The target is a DUF1987 domain-containing protein from Bacteroidota.

Target sequence: MDDLILKGSSVTPFVRLTASGEMNFQGRCIPENPQELFDELISWFNEYAVSPAAKTVLTFRFEYLNSASVKNVLHLLKTLVELLGDASELIVRWVYEEDDEIILEAGESLQMLLKIPFEFVPVPES

Starting nanobody, numbered sequentially along the chain: QVQLVESGGGLVQVGGSLRLSCVVSGSVTKLLLVGWYRQAPGKRREMVADILSGPFISYAGSVKGRFTISRDNAKKTSYLQMNNVKPEDTGVYYCRLDDKDDYWGQGTQVTVSS

A model of the two together, with the target as the first chain:
């Protein structure tokens, strides 16, 4: 299956999803209706889950998030837990600027709401 | 075991105010994703407001500017302040908690009369 590449915009992130199990999200995720974006991602993951990589690693490096986007990330991750089951090891890498307490708190909240491993990766502020 | 108990519902006049409370008991350390939903007769249950830990608060368009959700983690309680109520706000209001599992209260009736 082909990679999914979304270039992003001023309100939507860059996204790259690969059949090798590397999933990258970077930038702003503050669209008024994030469900349209996340429905496209879920569609791709439905096909991926037919023959997933042994490890599925999602790396999130968000600059900004709104409430609707955080809820959609939660829904995406819950959906992936169900789709992948034991067929793939699901791991989240949450990359955040070390002074960005809002992004860090969003990641910590998602970790507490889910039963999957999170790796928190602080980076220098830009 | 987790239990959610809503209170504060009742009869309120159009343009009036009402405050709903949801007390959470059981093995929950804090209210991470708590929300209020409502269901009018013959309609689907709809989201009214929710709050995720931190500054992430959402409102339905029909209640924005009139309703305020809040949370007191020390008391394990969520509040829904309903101001300037309208007839279309009539319904059963449910508290929801997402804490690895999905928990719902039994609901409290709100009736808006002219």
């Amino acid at each position: 299956m082909d990679d999914l590449i979304l270039k992003g915009s001023s309100v939507t992130p860059f996204v790259r999803l690969t059949a090798s199990g590397e999933m990258n999200f970077q930038g702003r995720c503050i669209p008024e209706n994030p469900q349209e974006l996340f429905d496209e991602l879920i569609s791709w993951f439905n096909e991926y889950a037919v023959s997933p990589a042994a490890k599925t690693v999602l790396t999130f490096r968000f600059e900004y998030l709104n409430s609707a986007s955080v809820k959609n990330v939660l829904h995406l991750l819950k959906t992936l837990v169900e789709l992948l089951g034991d067929a793939s090891e699901l791991i989240v890498r949450w990359v955040y600027e070390e002074d960005d307490e809002i992004i860090l708190e969003a990641g910590e909240s998602l970790q507490m709401l889910l039963k999957i491993p999170f790796e928190f990766v602080p980076v220098p502020e830009s | 075991q987790v239990q959610l108990v809503e209170s504060g519902g009742g009869l309120v006049q159009v343009g009036g105010s009402l405050r709903l409370s949801c007390v959470v008991s059981g093995s929950v350390t804090k209210l991470l994703l708590v929300g209020w939903y409502r269901q009018a007769p013959g309609k689907r249950r709809e989201m009214v407001a929710d709050i995720l830990s931190g500054p992430f608060i959402s409102y339905a368009g029909s209640v924005k500017g009139r309703f305020t959700i809040s949370r007191d983690n020390a008391k394990k309680t969520s509040y829904l302040q309903m101001n300037n109520v309208k007839p279309e706000d009539t319904g059963v209001y449910y508290c929801r908690l997402d804490d690895k599992d999905d928990y719902w209260g039994q609901g409290t009736q709100v009736t808006v009369s002219s």

Every gain, loss or unchanged result described here, like every structure, comes from computation rather than measurement.

The first candidate carries Leu32Tyr in CDR1 and Asp98Asn in CDR3. In the starting nanobody, our initial reference, Leu32 rests against the target's Met112 and Leu113, while Asp98 forms a salt bridge with its Lys78. The modelled interaction gets weaker, and no reliable pose emerges. Losing the charge pair could be responsible, as could the bulkier ring.

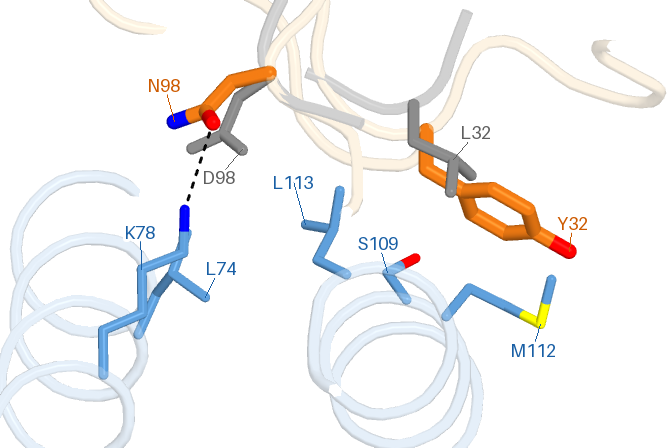
Leu32Tyr and Asp98Asn near the target's Lys78, Met112 and Leu113, with old side chains in gray, new ones in orange and target residues in blue. Each close-up shows one of several predicted models, with close polar atoms joined by dashes; the text follows the consensus of the predictions, so the two can differ.

Next come Leu33Phe in CDR1 and Asp50Glu in CDR2. Leu33 contacts the target's Leu113, and Asp50 lies against its Lys71 in a salt bridge. This pair weakens the modelled interaction sharply, leaving the pose uncertain. Glutamate keeps the charge, so side-chain size at either position is a plausible problem.

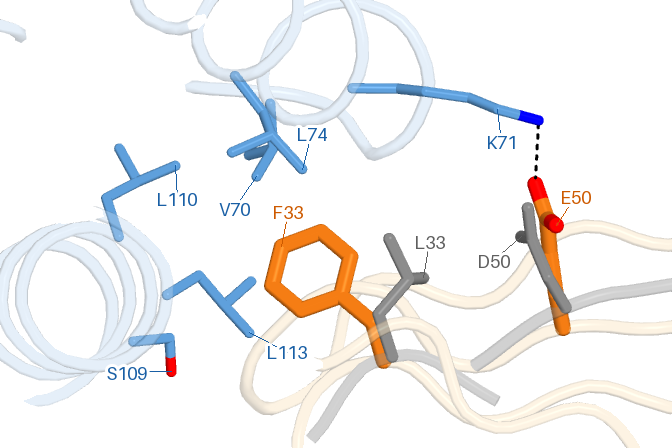
Leu33Phe and Asp50Glu beside the target's Lys71, Leu74 and Leu113.

Leu33Arg changes the same neighbor of the target's Leu113, this time with Ile57Pro in CDR2, where the backbone hydrogen-bonds to the target's Ser67. The modelled interaction is much weaker, with no dependable placement. Arginine would bring charge to a hydrophobic surface, and proline lacks a backbone NH, so both are suspect.

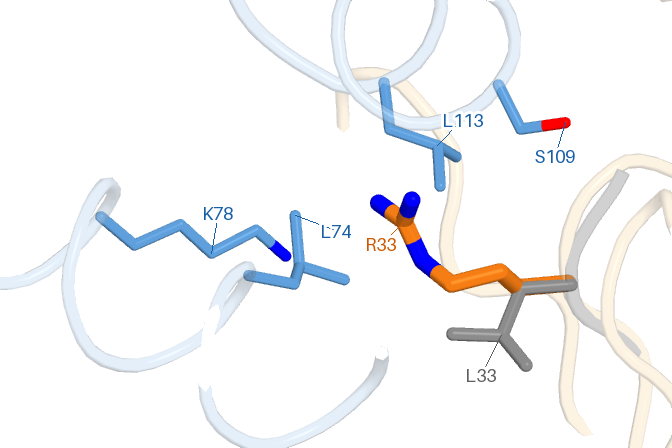
Leu33Arg, laid onto the reference pose, near the target's Leu74 and Leu113.

Phe56Leu and Ser58Pro both fall in CDR2. Phe56 nestles among the target's Leu65, Asn66, Ser67, Val70, Ile102 and Ala106, whereas Ser58 only grazes Ser67, Ala68 and Lys71. A large drop in the modelled interaction follows, and the pose is unresolved. Leucine may underfill the ring's site, and proline may distort the neighboring backbone.

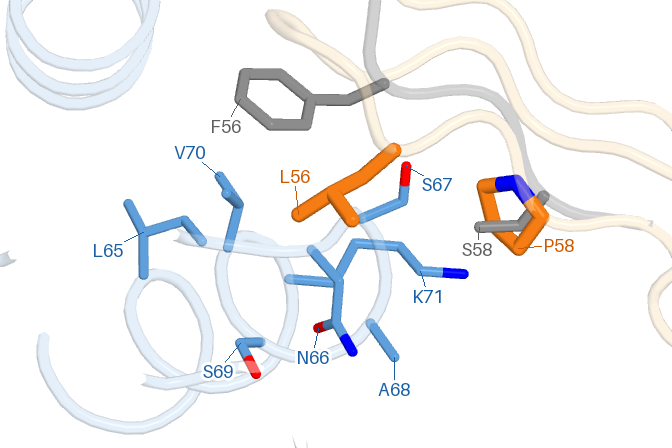
Phe56Leu and Ser58Pro, laid onto the reference pose, by the target's Leu65, Ser67, Val70 and Lys71.

Phe56Glu, on its own, replaces the ring lying between the target's Leu65, Val70 and Ile102 with an acid. The modelled interaction weakens. There is no trustworthy pose to inspect, but a carboxylate is presumably a poor substitute for an aromatic ring in this largely nonpolar site.

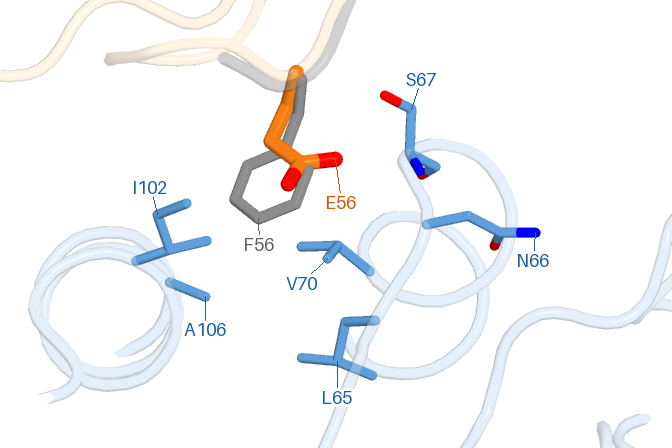
Phe56Glu, laid onto the reference pose, among the target's Leu65, Val70, Ile102 and Ala106.

Leu33Phe returns, now with Ser58His, changing the contact with the target's Leu113 and the light touch near its Lys71. The result is a far weaker modelled interaction and no settled pose. Both candidates containing Phe33 have fared badly, which suggests crowding there, although neither isolates it.

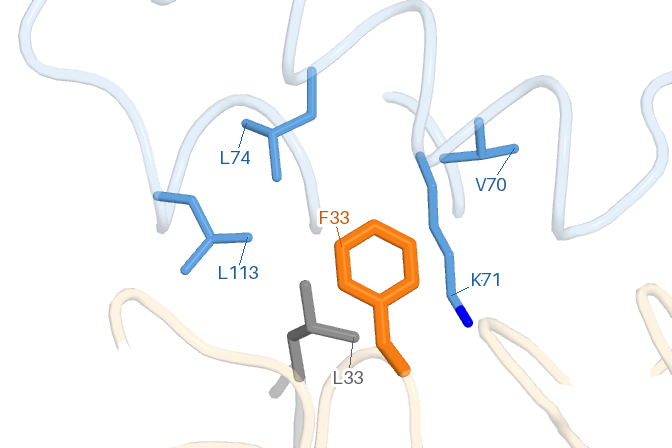
Leu33Phe near the target's Val70, Lys71, Leu74 and Leu113.

Another candidate combines Phe56Leu, in the site lined by the target's Val70 and Ile102, with Ser58Thr, which adds a methyl to the serine skirting its Ser67. Here the modelled interaction gets weaker, again without a reliable pose. The loss is smaller than when Leu56 came with Pro58, so threonine seems easier to accommodate than proline.

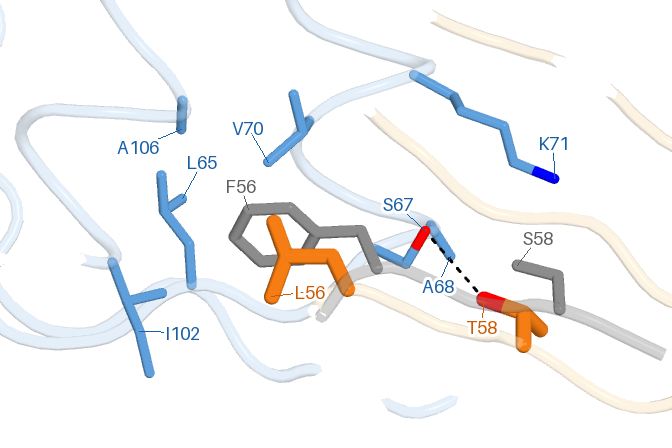
Phe56Leu and Ser58Thr beside the target's Leu65, Ser67, Val70, Lys71 and Ile102.

Leu33Tyr and Ile57Trp introduce aromatics where the nanobody meets the target's Leu113 and, through its backbone, Ser67. With both in place the modelled interaction is weaker and the binding geometry unclear. The rings may be too bulky, but no contacts are available to confirm that.

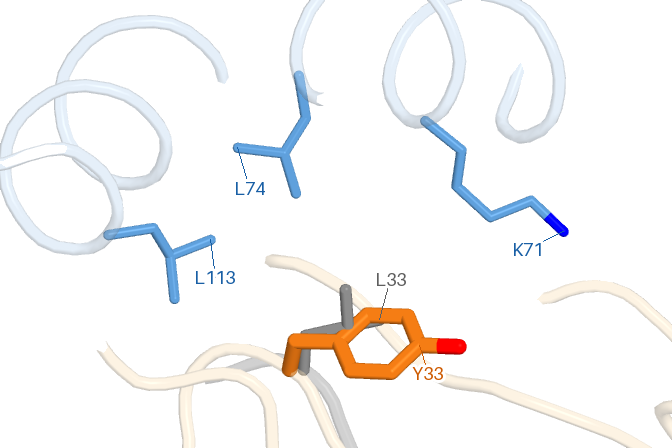
Leu33Tyr near the target's Lys71, Leu74 and Leu113.

Leu32Phe is then paired with Lys100Tyr in CDR3. Leu32 sits on the target's Met112 and Leu113, and Lys100 leans against its Lys115. The modelled interaction falls off steeply, and the nanobody cannot be placed with confidence. This is another setback with a ring at position 32, though either mutation could contribute.

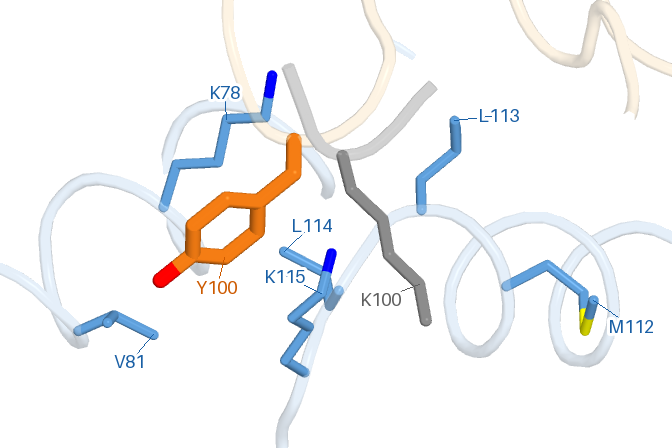
Lys100Tyr near the target's Lys78, Val81, Leu114 and Lys115.

Leu52Phe and Ser53Gly alter adjacent CDR2 residues. Leu52 contacts the target's Val70 and Ser109, while Ser53 just brushes Glu105 and Ser109. The modelled interaction gets stronger, and this candidate becomes the reference. Phe52 keeps the leucine's partners and extends to the target's Leu110 and Leu113; Gly53 stays peripheral, and the nanobody's Leu33 loses its packing against Leu113. The ring probably covers the hydrophobic helical surface more fully, though glycine may help it settle.

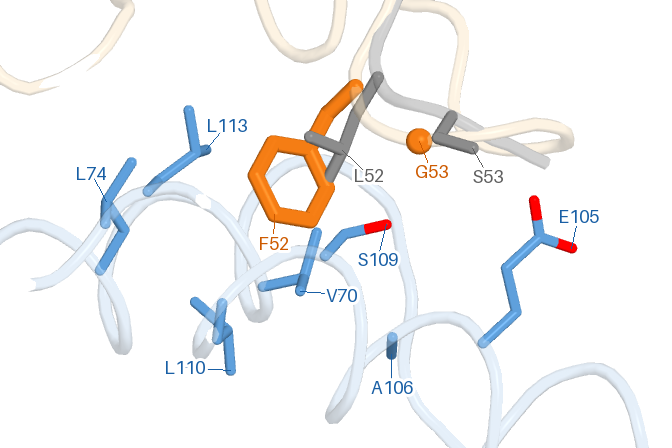
Leu52Phe and Ser53Gly against the target's Val70, Glu105, Ser109, Leu110 and Leu113.

Asp50Gln and Ser58Thr change residues that both engage the target's Lys71 in this reference, Asp50 by a salt bridge and Ser58 by a hydrogen bond. Together they weaken the modelled interaction. Thr58 keeps the hydrogen bond, but Gln50 finds no stable partner, pointing to the lost charge as a likely cause. The interface also shifts: the nanobody's Lys30 gains salt bridges to the target's Glu105 and Glu108, and Leu32 trades Leu113 for Glu105, while CDR3 lets go of Lys78 and Lys115.

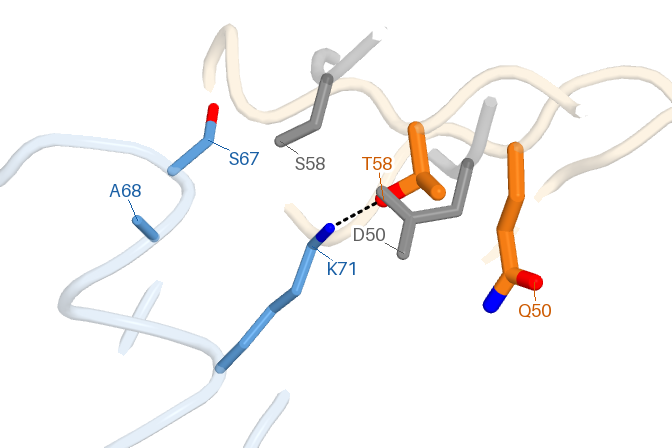
Ser58Thr and Asp50Gln by the target's Ser67, Ala68 and Lys71.

Leu32Ile, alone, moves the branch point of the side chain resting on the target's Met112 and Leu113. This strengthens the modelled interaction and gives a new reference. Ile32 holds both contacts and adds the target's Ser109. Since size and hydrophobicity hardly change, the gain likely reflects a better-fitting shape.

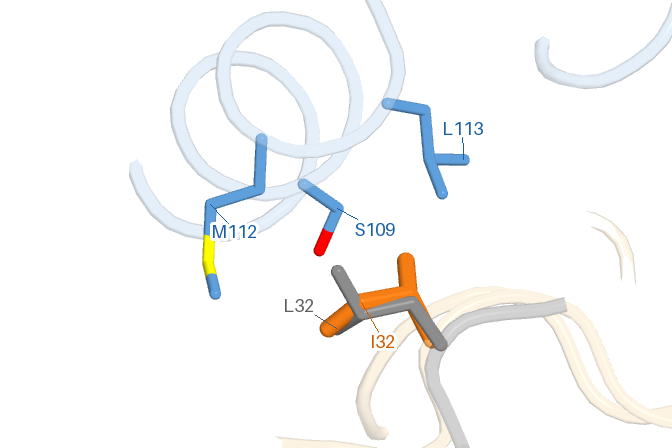
Leu32Ile against the target's Ser109, Met112 and Leu113.

Phe52Ser comes with Asp99Glu in CDR3. Phe52 spans the target's Val70, Ser109, Leu110 and Leu113, whereas Asp99 scarcely reaches Met112 and Leu113. The modelled interaction becomes much weaker, and no convincing pose remains. Stripping away the ring's hydrophobic surface is the likelier cause, although the longer acid is not tested separately.

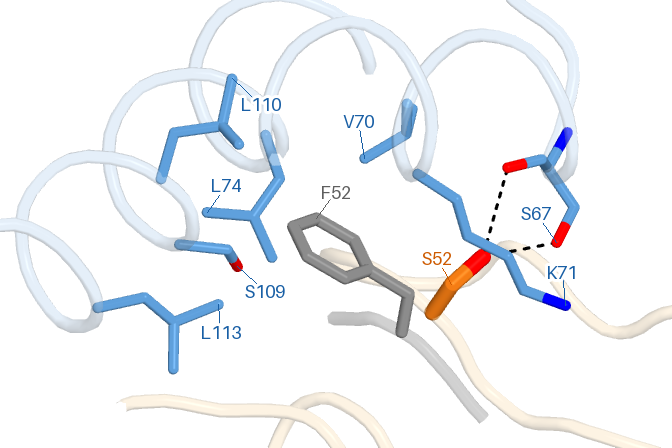
Phe52Ser near the target's Val70, Ser109, Leu110 and Leu113.

Leu33Ile and Ile57Thr modify residues that now make only glancing contact, Leu33 with the target's Leu74 and Leu113, and Ile57 with its Ser67. The cost to the modelled interaction is large. Ile33 does pack against Leu113, and Thr57 stays marginal, but elsewhere Asp50 loses its packing on the target's Lys71, Phe52 leaves Leu110, and the Asp98 salt bridge to Lys78 breaks. A small local gain may have displaced more valuable contacts.

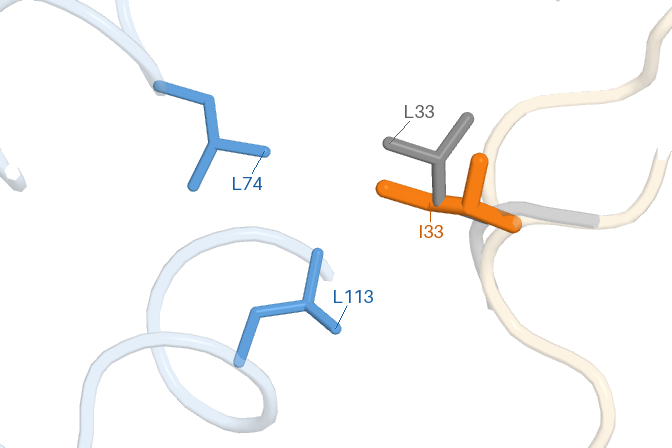
Leu33Ile beside the target's Leu74 and Leu113.

Pro55Val in CDR2 is combined with Lys100Tyr. Pro55 touches the target's Ile102, and Lys100 by now lies against its Leu113. The modelled interaction gets stronger, so both mutations enter the reference. Val55 keeps the Ile102 contact. Tyr100 packs against the target's Lys78 and Leu114, with a backbone hydrogen bond to Lys78 and another hydrogen bond to Glu82. A ring tipped with a hydroxyl plausibly suits this mixed surface, though valine may share the credit. The earlier loss with Tyr100 may therefore reflect its partner, Phe32, or the different background.

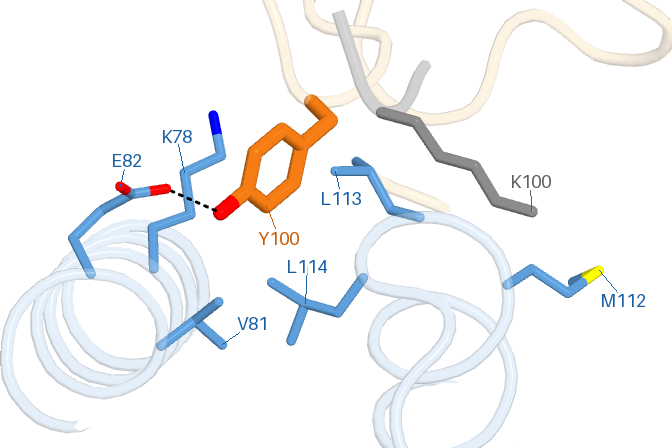
Lys100Tyr among the target's Lys78, Val81, Glu82, Leu113 and Leu114.

Phe56Val, by itself, shrinks the side chain surrounded by the target's Leu65, Asn66, Ser67, Val70, Ile102 and Ala106. The modelled interaction weakens greatly, with no reliable pose. Taken with the leucine and glutamate candidates, this suggests the site needs the ring's size and shape as well as its hydrophobicity.

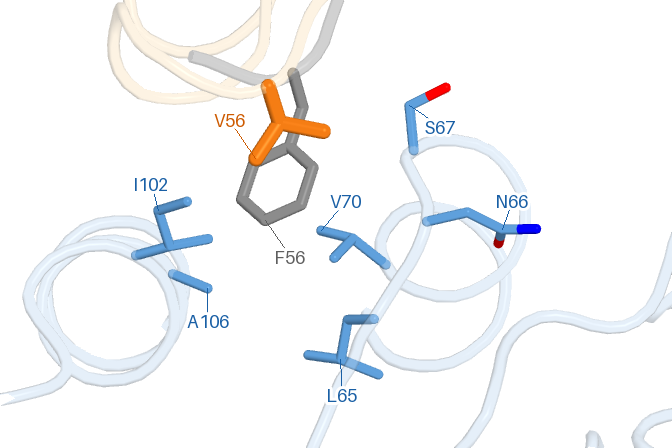
Phe56Val, shown with the target's Leu65, Val70, Ile102 and Ala106.

Gly53Thr and Asp98Trp enlarge a residue skimming the target's Glu105 and Ser109 and replace the salt-bridge partner of its Lys78. What results is a far weaker modelled interaction. Thr53 meets the target's Glu105, Trp98 lies against Lys71 and Leu74, and Phe52 gains Ala106. However, the salt bridge is gone, as are the hydrogen bonds from Gly54 to the target's Glu105 and from Ser58 to its Lys71, and Tyr100 no longer packs on Lys78. The added packing apparently cannot repay those losses.

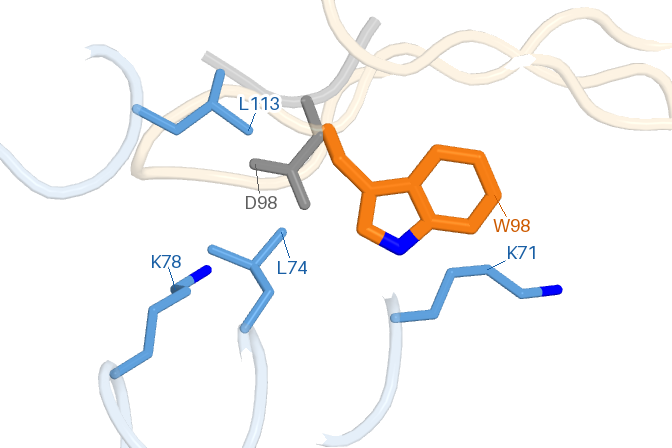
Asp98Trp near the target's Lys71, Leu74, Lys78 and Leu113.

The best design overall carries Leu32Ile, Leu52Phe, Ser53Gly, Pro55Val and Lys100Tyr. Its modelled interaction is far stronger than that of the starting nanobody, and its interface is predicted with confidence.

Final sequence: QVQLVESGGGLVQVGGSLRLSCVVSGSVTKLILVGWYRQAPGKRREMVADIFGGVFISYAGSVKGRFTISRDNAKKTSYLQMNNVKPEDTGVYYCRLDDYDDYWGQGTQVTVSS

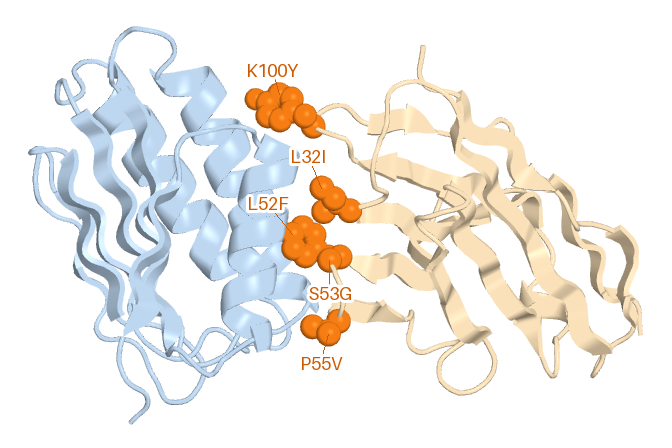
The final complex, with the target in pale blue, the nanobody in pale orange and the side chains that differ from the start as orange spheres.

For this target, the predictions favor closely fitted hydrophobic side chains on a mostly helical face, supported by polar anchors. CDR2 carries much of the interface: Phe56 fills the site around the target's Leu65, Val70, Ile102 and Ala106, Phe52 covers Val70, Ser109 and Leu110, and Val55 meets Ile102. In CDR1, position 32 does best with isoleucine against the target's Ser109, Met112 and Leu113. In CDR3, Tyr100 offers both packing and hydrogen bonding around the target's Lys78, Glu82 and Leu114.

The predictions also favor keeping the nanobody's Asp50 and Asp98 opposite the target's Lys71 and Lys78, along with the Ser58 hydrogen bond to Lys71 and the backbone bonds from Gly54 to Glu105 and from Ile57 to Ser67. The clearest thing to avoid is a smaller or charged residue at nanobody position 56. On evidence from paired mutations only, they also argue against rings at 32, replacing Leu33, a small polar residue at 52, proline at 57 or 58, and changes to either anchoring aspartate.